The target is pyruvate synthase.

Target sequence: MFFILEIRFHGRGGQGAKTAAAFIAEAAQREGKFVQSFPEYGAERQGAPVTAFTRISDSRIYLHCGITEPDIVVVVDPTLLKSIPVAEGLKENGMLVVNTVEPIEKVREHTGFNGKIITVDATKIAVEEIGKAVTNTAMLGALEKAKEIVPFEHLLEITREHFTYKLGEDVAERNVKALKRAYEEAKVW

Starting minibinder sequence: ETSEEKFSRILKEAQGNPSEEEFKKLLEEFDKVAEEFLKKEPTISQLFELAFYEDALDYIAANR

Here is the predicted structure of the unmutated complex.
Amino acid sequence: MFFILEIRFHGRGGQGAKTAAAFIAEAAQREGKFVQSFPEYGAERQGAPVTAFTRISDSRIYLHCGITEPDIVVVVDPTLLKSIPVAEGLKENGMLVVNTVEPIEKVREHTGFNGKIITVDATKIAVEEIGKAVTNTAMLGALEKAKEIVPFEHLLEITREHFTYKLGEDVAERNVKALKRAYEEAKVW
Amino acid sequence: ETSEEKFSRILKEAQGNPSEEEFKKLLEEFDKVAEEFLKKEPTISQLFELAFYEDALDYIAANR
Repeated sequence: MFFILEIRFHGRGGQGAKTAAAFIAEAAQREGKFVQSFPEYGAERQGAPVTAFTRISDSRIYLHCGITEPDIVVVVDPTLLKSIPVAEGLKENGMLVVNTVEPIEKVREHTGFNGKIITVDATKIAVEEIGKAVTNTAMLGALEKAKEIVPFEHLLEITREHFTYKLGEDVAERNVKALKRAYEEAKVW
Repeated sequence: ETSEEKFSRILKEAQGNPSEEEFKKLLEEFDKVAEEFLKKEPTISQLFELAFYEDALDYIAANR
């Protein structure tokens, strides 16, 4: 009866995996959902692998444990495909959303995942639209293509709002463009 | 000074091109403030704020 959507984000320090996990949770909460977001804490900062989690449900969430069998895994850094088991515990009927330029065959080989995969060159999009290789916003666009977690226009609106407040209108519009472009360019396999 | 004000101050100082020793101390201070912040069971909006500052500092660390 309870459906809890569990999302695991993989990145490296500074790539925005923690921010993306919290951001999609906040967006879902604005739609009236119950949410959790939490990082998997480690000691390393400078380029070390980082994991973050999101739970979304129509019902109150009483879980207090980590996510071991996610429904969706989002990989914001392509170098992680070879260096950590990003698909560990990912449900067979789940989805893998990956920042990569590699052919799908290599992605399946590196991850061992044979289910639904969404790929996008989020690094290129981030560099071209934002001017930095910070891919979290673009990866939210790819995530929305994989599964409509919130209405897409609401996600754009929240992105514009947060970035305008934090970094100004120019940066906000660049991030909105990156998110929208990633949604449009992401490939489903 | 609230936790959020400390996060903002630490980020501003990190953006000011500190020495390696100064930057390390900023990260250590940030971690202590974040640990205390998390003990207070923050709201999702507060968690977003923490994550934003963490990612910004980690970006600076990765590109120094």

All structures and effects here come from comparing computer predictions of the complex, and none has been measured.

The first step is Leu38Tyr + Asp55Glu, and predicted binding heads sharply downward. In the starting design, Asp55 on the binder's third helix rests against the target's Gly16 and hydrogen bonds to both the backbone and side chain of Thr19. Leu38, on the second helix, only grazes the target's Tyr41. The variant cannot be placed reliably on the target. Glutamate may be too long for the snug site at Thr19, though the bulky tyrosine could also be responsible. The starting design remains the reference, the best design so far and the base for further edits.

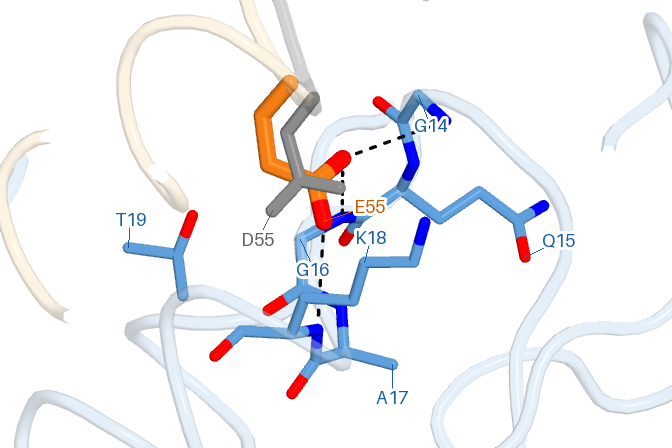
Asp55Glu beside the target's Gly16, Lys18 and Thr19, with the old side chain in gray, the new one in orange and target residues in blue. Each close-up shows one of several predicted models, with close polar atoms joined by dashes; the discussion ignores those that don't recur across predictions.

Glu49Ala + Ala61Ser likely makes a looser binder than the reference, according to the prediction. Both edits sit on the third helix. Glu49 forms a salt bridge with the target's Lys166, which alanine hardly reaches, and the binder's Tyr53 also loses its hydrogen bond to that lysine. Position 61 skims the target's Gln46 either way, so the lost contacts at Lys166 are the more plausible cause. Neither edit is kept.

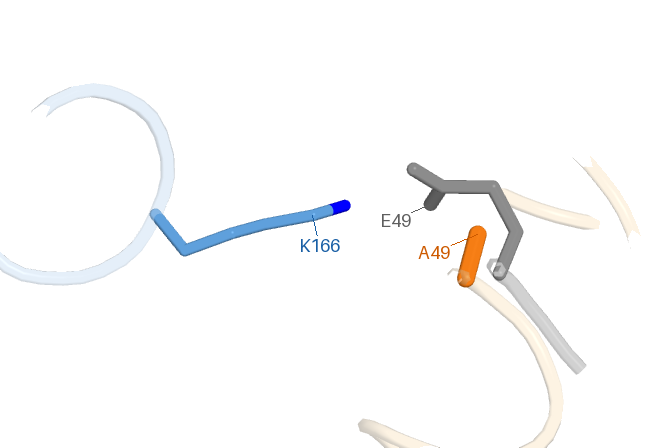
Glu49Ala next to the target's Lys166.

Phe48Tyr + Ala62Val probably improves binding, as modelled. On the third helix, Tyr48 keeps the old ring's seat against the target's Thr19, Ala22, Phe23 and His162 while adding a hydroxyl. Near the end of that helix, Ala62 only brushes the target's Gly13, whereas the larger valine settles against Gln46. The added packing may help, as may a more polar ring in a partly polar site, but the effects cannot be separated. This variant becomes the reference.

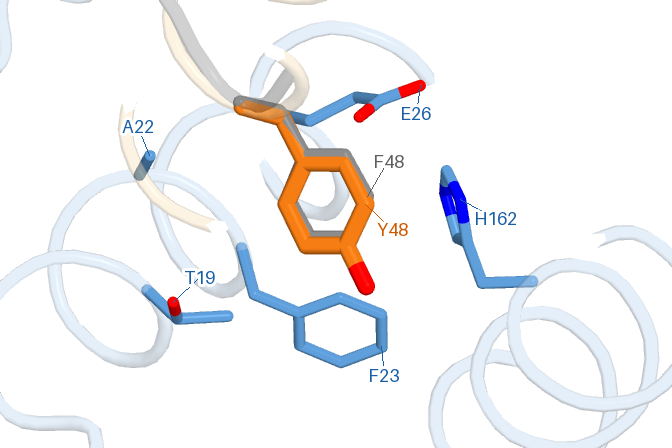
Phe48Tyr among the target's Thr19, Ala22, Phe23 and His162.

Let's talk about Asp55Lys + Ala61Glu. It is predicted to hurt binding badly, and is dropped. Binder residue Ala61 has no lasting target contact in the reference, while Asp55 supplies the hydrogen bonds to the target's Thr19. Lysine is longer, oppositely charged and unable to accept hydrogen bonds as a carboxylate does. That makes it the natural suspect, though the variant has no trustworthy bound structure to check.

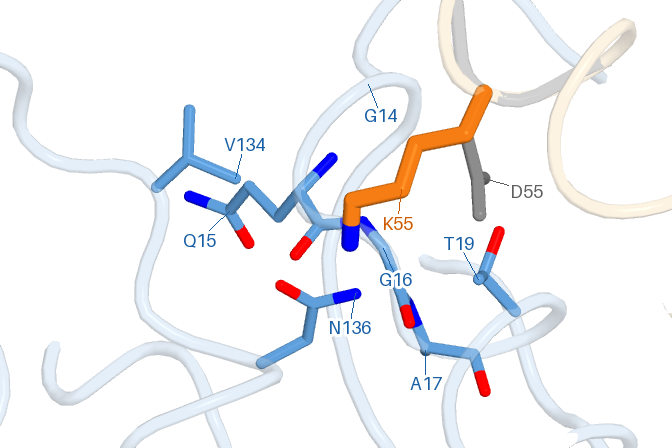
Asp55Lys laid onto the earlier design's pose, near the target's Gly16, Thr19 and Val134.

For Ile44Arg + Phe52Gln, the direction of computed binding is steeply downward. Ile44, early in the third helix, nestles against the target's Ala25, Glu26, Gln29 and Val35, and the binder's Phe52 lies along the target's Lys166. Both edits trade a hydrophobic side chain for a polar one, which plausibly weakens the packing. Where the variant sits is too uncertain to describe new contacts, and the reference stands.

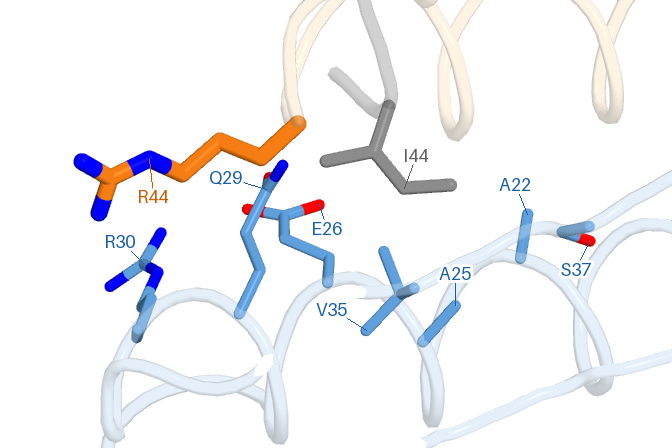
Ile44Arg with the target's Ala25, Glu26, Gln29 and Val35.

Ile44Pro + Tyr48Phe is expected to loosen the binder's hold relative to the reference. Proline still touches the target's Glu26, Gln29 and Val35 but gives up Ala25. Phenylalanine keeps the target's Thr19, Phe23 and His162 but gives up Ala22. Thinner packing along this target helix could explain the decline, with either edit contributing. Both are discarded.

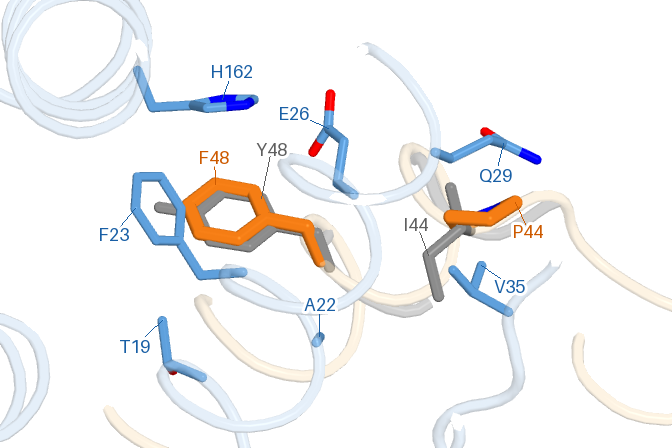
Ile44Pro + Tyr48Phe facing the target's Ala22, Phe23, Glu26 and Val35.

Tyr48Glu + Asp58Glu probably makes little difference to modelled binding. Glu48 stops packing against the target's Thr19 and comes close to the like charge of Glu26, but gains a hydrogen bond to His162 and a salt bridge to Lys166. The binder's Glu49 and Tyr53 lose their bonds to that lysine, while its Phe52 gains a backbone hydrogen bond to the target's Thr19. Farther along the third helix, residue 58 leaves the target's Arg45, losing a salt bridge, and lies against Gly13 and Gly14. Gains and losses may cancel, and the reference is unchanged.

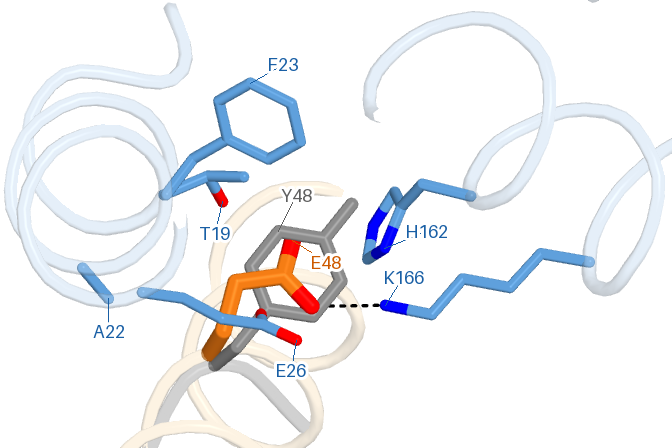
Tyr48Glu near the target's Glu26, His162 and Lys166.

Consider Ile44Leu + Glu49Leu. It hurts predicted binding severely, leaving no dependable placement on the target. Leucine at binder position 49 cannot form the salt bridge to the target's Lys166. At position 44 it is about as hydrophobic as isoleucine but branches differently, and may fit less well against the target's Ala25 and Val35. Either edit could be responsible, and neither goes forward.

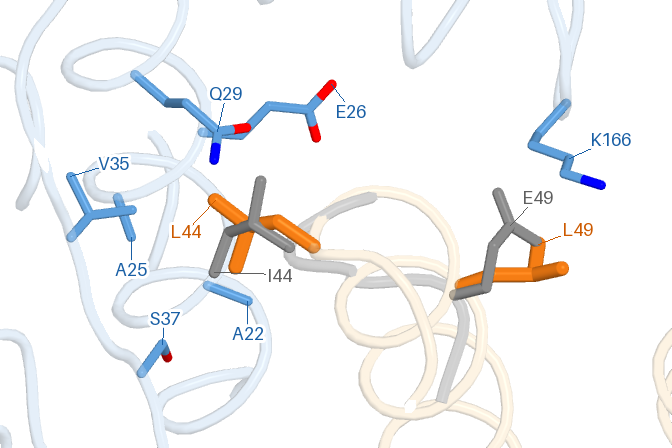
Ile44Leu + Glu49Leu with the target's Ala25, Gln29, Val35 and Lys166.

With Glu4Ile + Glu49Asp, predicted binding moves upward. Position 4, on the binder's first helix, makes no sustained contact with the target before or after. Asp49 keeps the salt bridge to the target's Lys166, although the hydrogen bond from the binder's Tyr53 disappears. A shorter acid might hold the lysine with less flexibility, but the contacts do not clearly explain the gain. Both edits enter the reference.

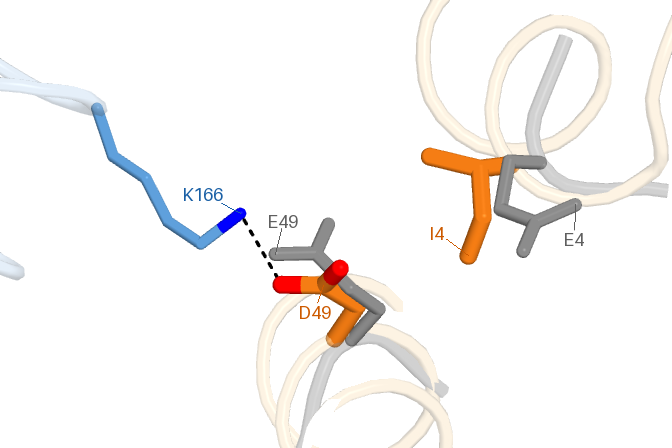
Glu4Ile + Glu49Asp, shown with the target's Lys166.

Tyr48Phe + Asp49Phe likely gives a far looser binder in the modelled complex. Phe48 retains the target's Thr19, Ala22, Phe23 and His162 but loses the contact that Tyr48 makes with Lys166 in this reference. Phe49 exchanges the salt bridge for packing against the target's Tyr165 and Lys166. Removing both the hydroxyl and the carboxylate may leave the lysine's charge short of polar partners. The pair is set aside.

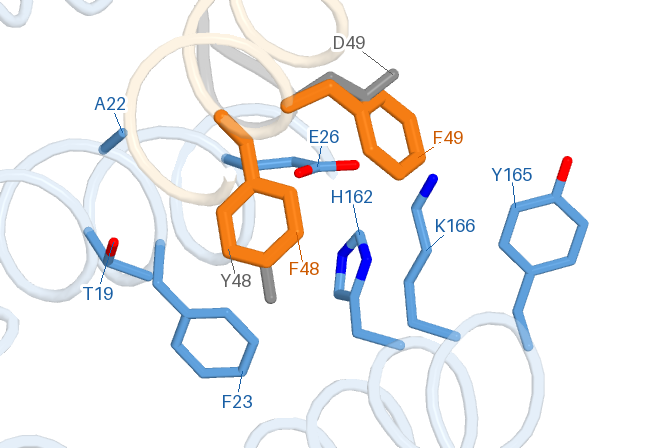
Tyr48Phe + Asp49Phe beside the target's Phe23, His162, Tyr165 and Lys166.

Asp49Tyr + Phe52Tyr probably leaves computed binding about where it is. Tyr49 also exchanges the salt bridge for packing against the target's Tyr165 and Lys166, but here the binder's Tyr48 picks up a hydrogen bond to the lysine. Residue 52 keeps the target's Lys166, loses Leu167 and adds a backbone hydrogen bond to Thr19, against which the binder's Ala51 no longer packs. The salt bridge thus seems replaceable, perhaps when the lysine finds another polar partner. The reference keeps Asp49 and Phe52.

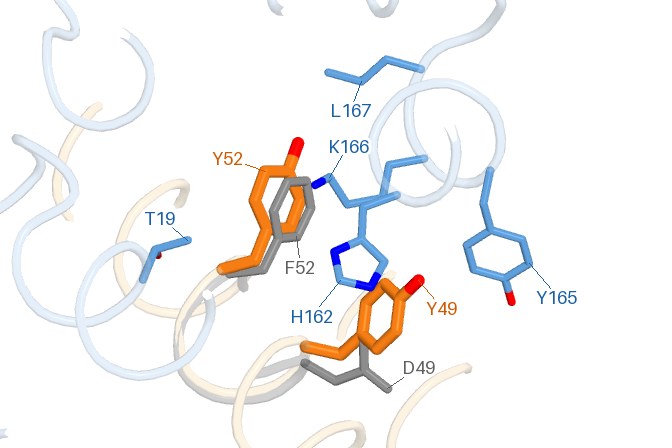
Asp49Tyr + Phe52Tyr around the target's Thr19, Tyr165, Lys166 and Leu167.

Let's look at Glu41Lys + Glu54Ser. It is predicted to help binding. Binder position 41 lies in a loop and has no persistent target contact in either form. On the third helix, Glu54 packs against the target's Lys18 and forms a salt bridge with it. The smaller serine hydrogen bonds to that lysine instead, and the binder's Asp55 takes over the salt bridge. Serine may be making room for a better arrangement, though a longer-range charge effect from Lys41 is also possible. The reference now carries both edits.

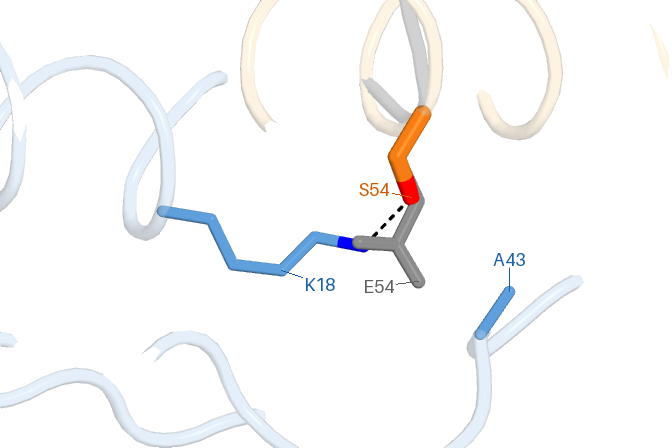
Glu54Ser with the target's Lys18 and Ala43.

Glu13Lys + Gln15Glu sends computed binding downward. Both positions are on the binder's first helix, and neither engages the target steadily before or after. Elsewhere, the binder's Val62 loses its packing against the target's Gln46, and the binder's Asp58 ends up near the negative charge of the target's Glu44. Those shifts could be costly, but how the edits produce them is unclear. The reference stays.

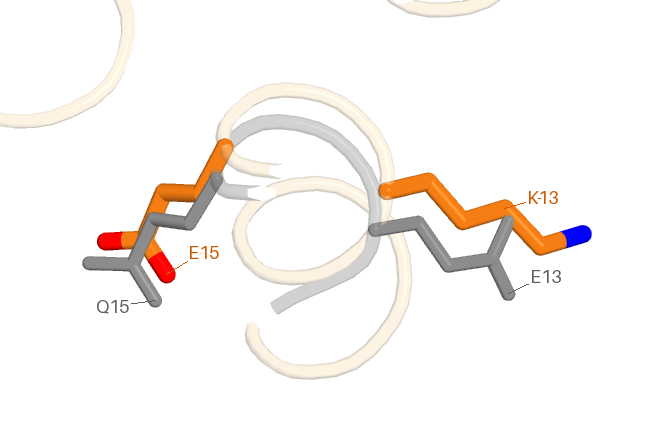
Glu13Lys + Gln15Glu, with no target residue close enough to draw.

Gln15Glu + Leu47Val is expected to make the binder looser than the reference. Residue 15 again has no stable target contact. On the third helix, leucine and valine at position 47 both only graze the target's Ala22 and Ser37, so the contacts offer no explanation. Valine's lower preference for helices is one possibility, and Gln15Glu, shared with the previous step, is another. Neither is adopted.

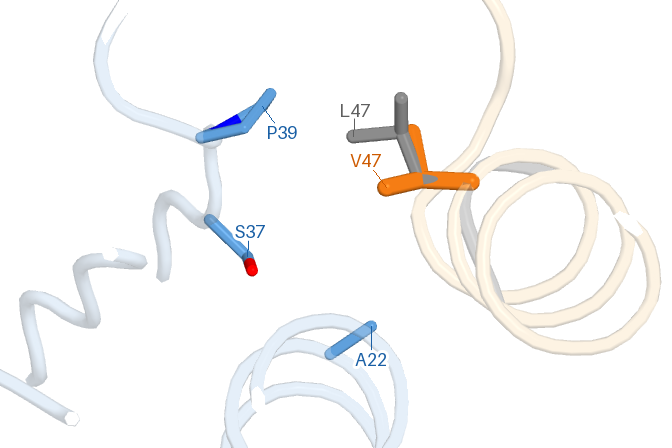
Leu47Val near the target's Ala22, Ser37 and Pro39.

Asp31Pro + Tyr48Phe probably impairs binding greatly, going by the prediction. Asp31, on the binder's second helix, forms a salt bridge with the target's Arg45. Proline loses that contact and, lacking a backbone amide hydrogen, may also distort the helix. Phe48 touches the same target residues as tyrosine, which points toward the proline without ruling out the missing hydroxyl. The variant is dropped.

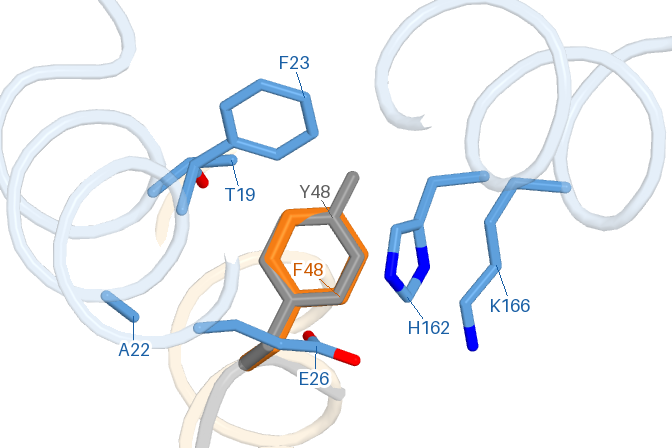
Tyr48Phe against the target's Thr19, Ala22, Phe23 and His162.

Now take Tyr48Phe + Ser54Glu. It hurts modelled binding. The ring at binder position 48 again keeps its neighbors. Glu54 reclaims the salt bridge with the target's Lys18, while the binder's Asp55 loses both its packing and its salt bridge there, and its Asp58 stops packing against the target's Arg45. This fits the idea that a small residue at 54 leaves Lys18 available to Asp55, although the ring edit may contribute. Neither edit is kept.

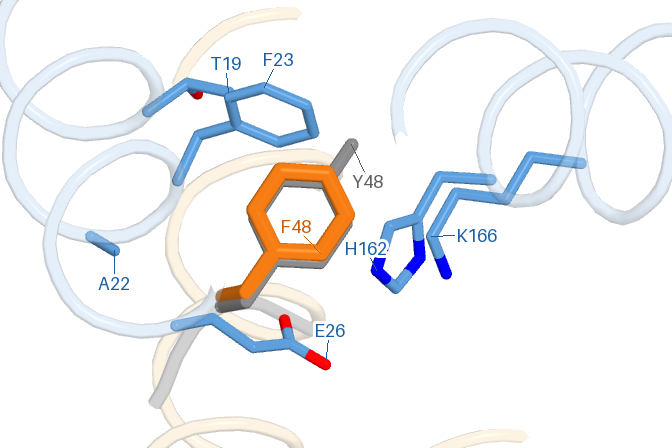
Tyr48Phe with the target's Thr19, Phe23, His162 and Lys166.

The best design overall comes from the Glu41Lys + Glu54Ser step and carries Glu4Ile + Glu41Lys + Phe48Tyr + Glu49Asp + Glu54Ser + Ala62Val. It is predicted to bind far better than the start, with a confidently modelled interface.

Final sequence: ETSIEKFSRILKEAQGNPSEEEFKKLLEEFDKVAEEFLKKKPTISQLYDLAFYSDALDYIAVNR

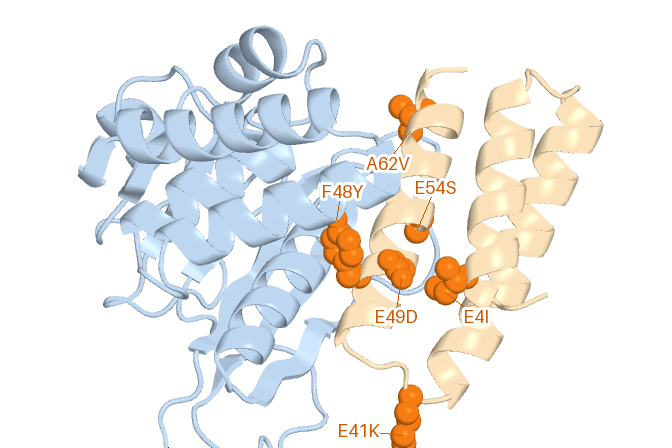
The whole final complex, with the target in pale blue, the binder in pale orange and side chains that differ from the start as orange spheres.

The predictions favor a binder that works mainly through its third helix, though paired edits leave each residue's share uncertain. One stretch of that helix supplies packing: isoleucine at 44 against the target's Ala25 and Val35, tyrosine at 48 against Phe23 and His162, and an aromatic ring at 52 along Lys166. That lysine seems to want a polar partner too, which aspartate at 49 provides.

The rest of the helix favors short polar side chains: serine at 54 for the target's Lys18, aspartate at 55 for Lys18 and Thr19, and aspartate at 58 for Lys18 and Arg45. Valine at 62 adds packing against the target's Arg45 and Gln46, and the binder's Leu27 and Asp31 meet the same arginine from the second helix.

The edits to avoid are those found in variants with weaker predicted binding: replacing Ile44, even with leucine, lengthening Asp55 or reversing its charge, putting proline at 31, returning to phenylalanine at 48 or glutamate at 54, and placing a wholly nonpolar side chain at 49.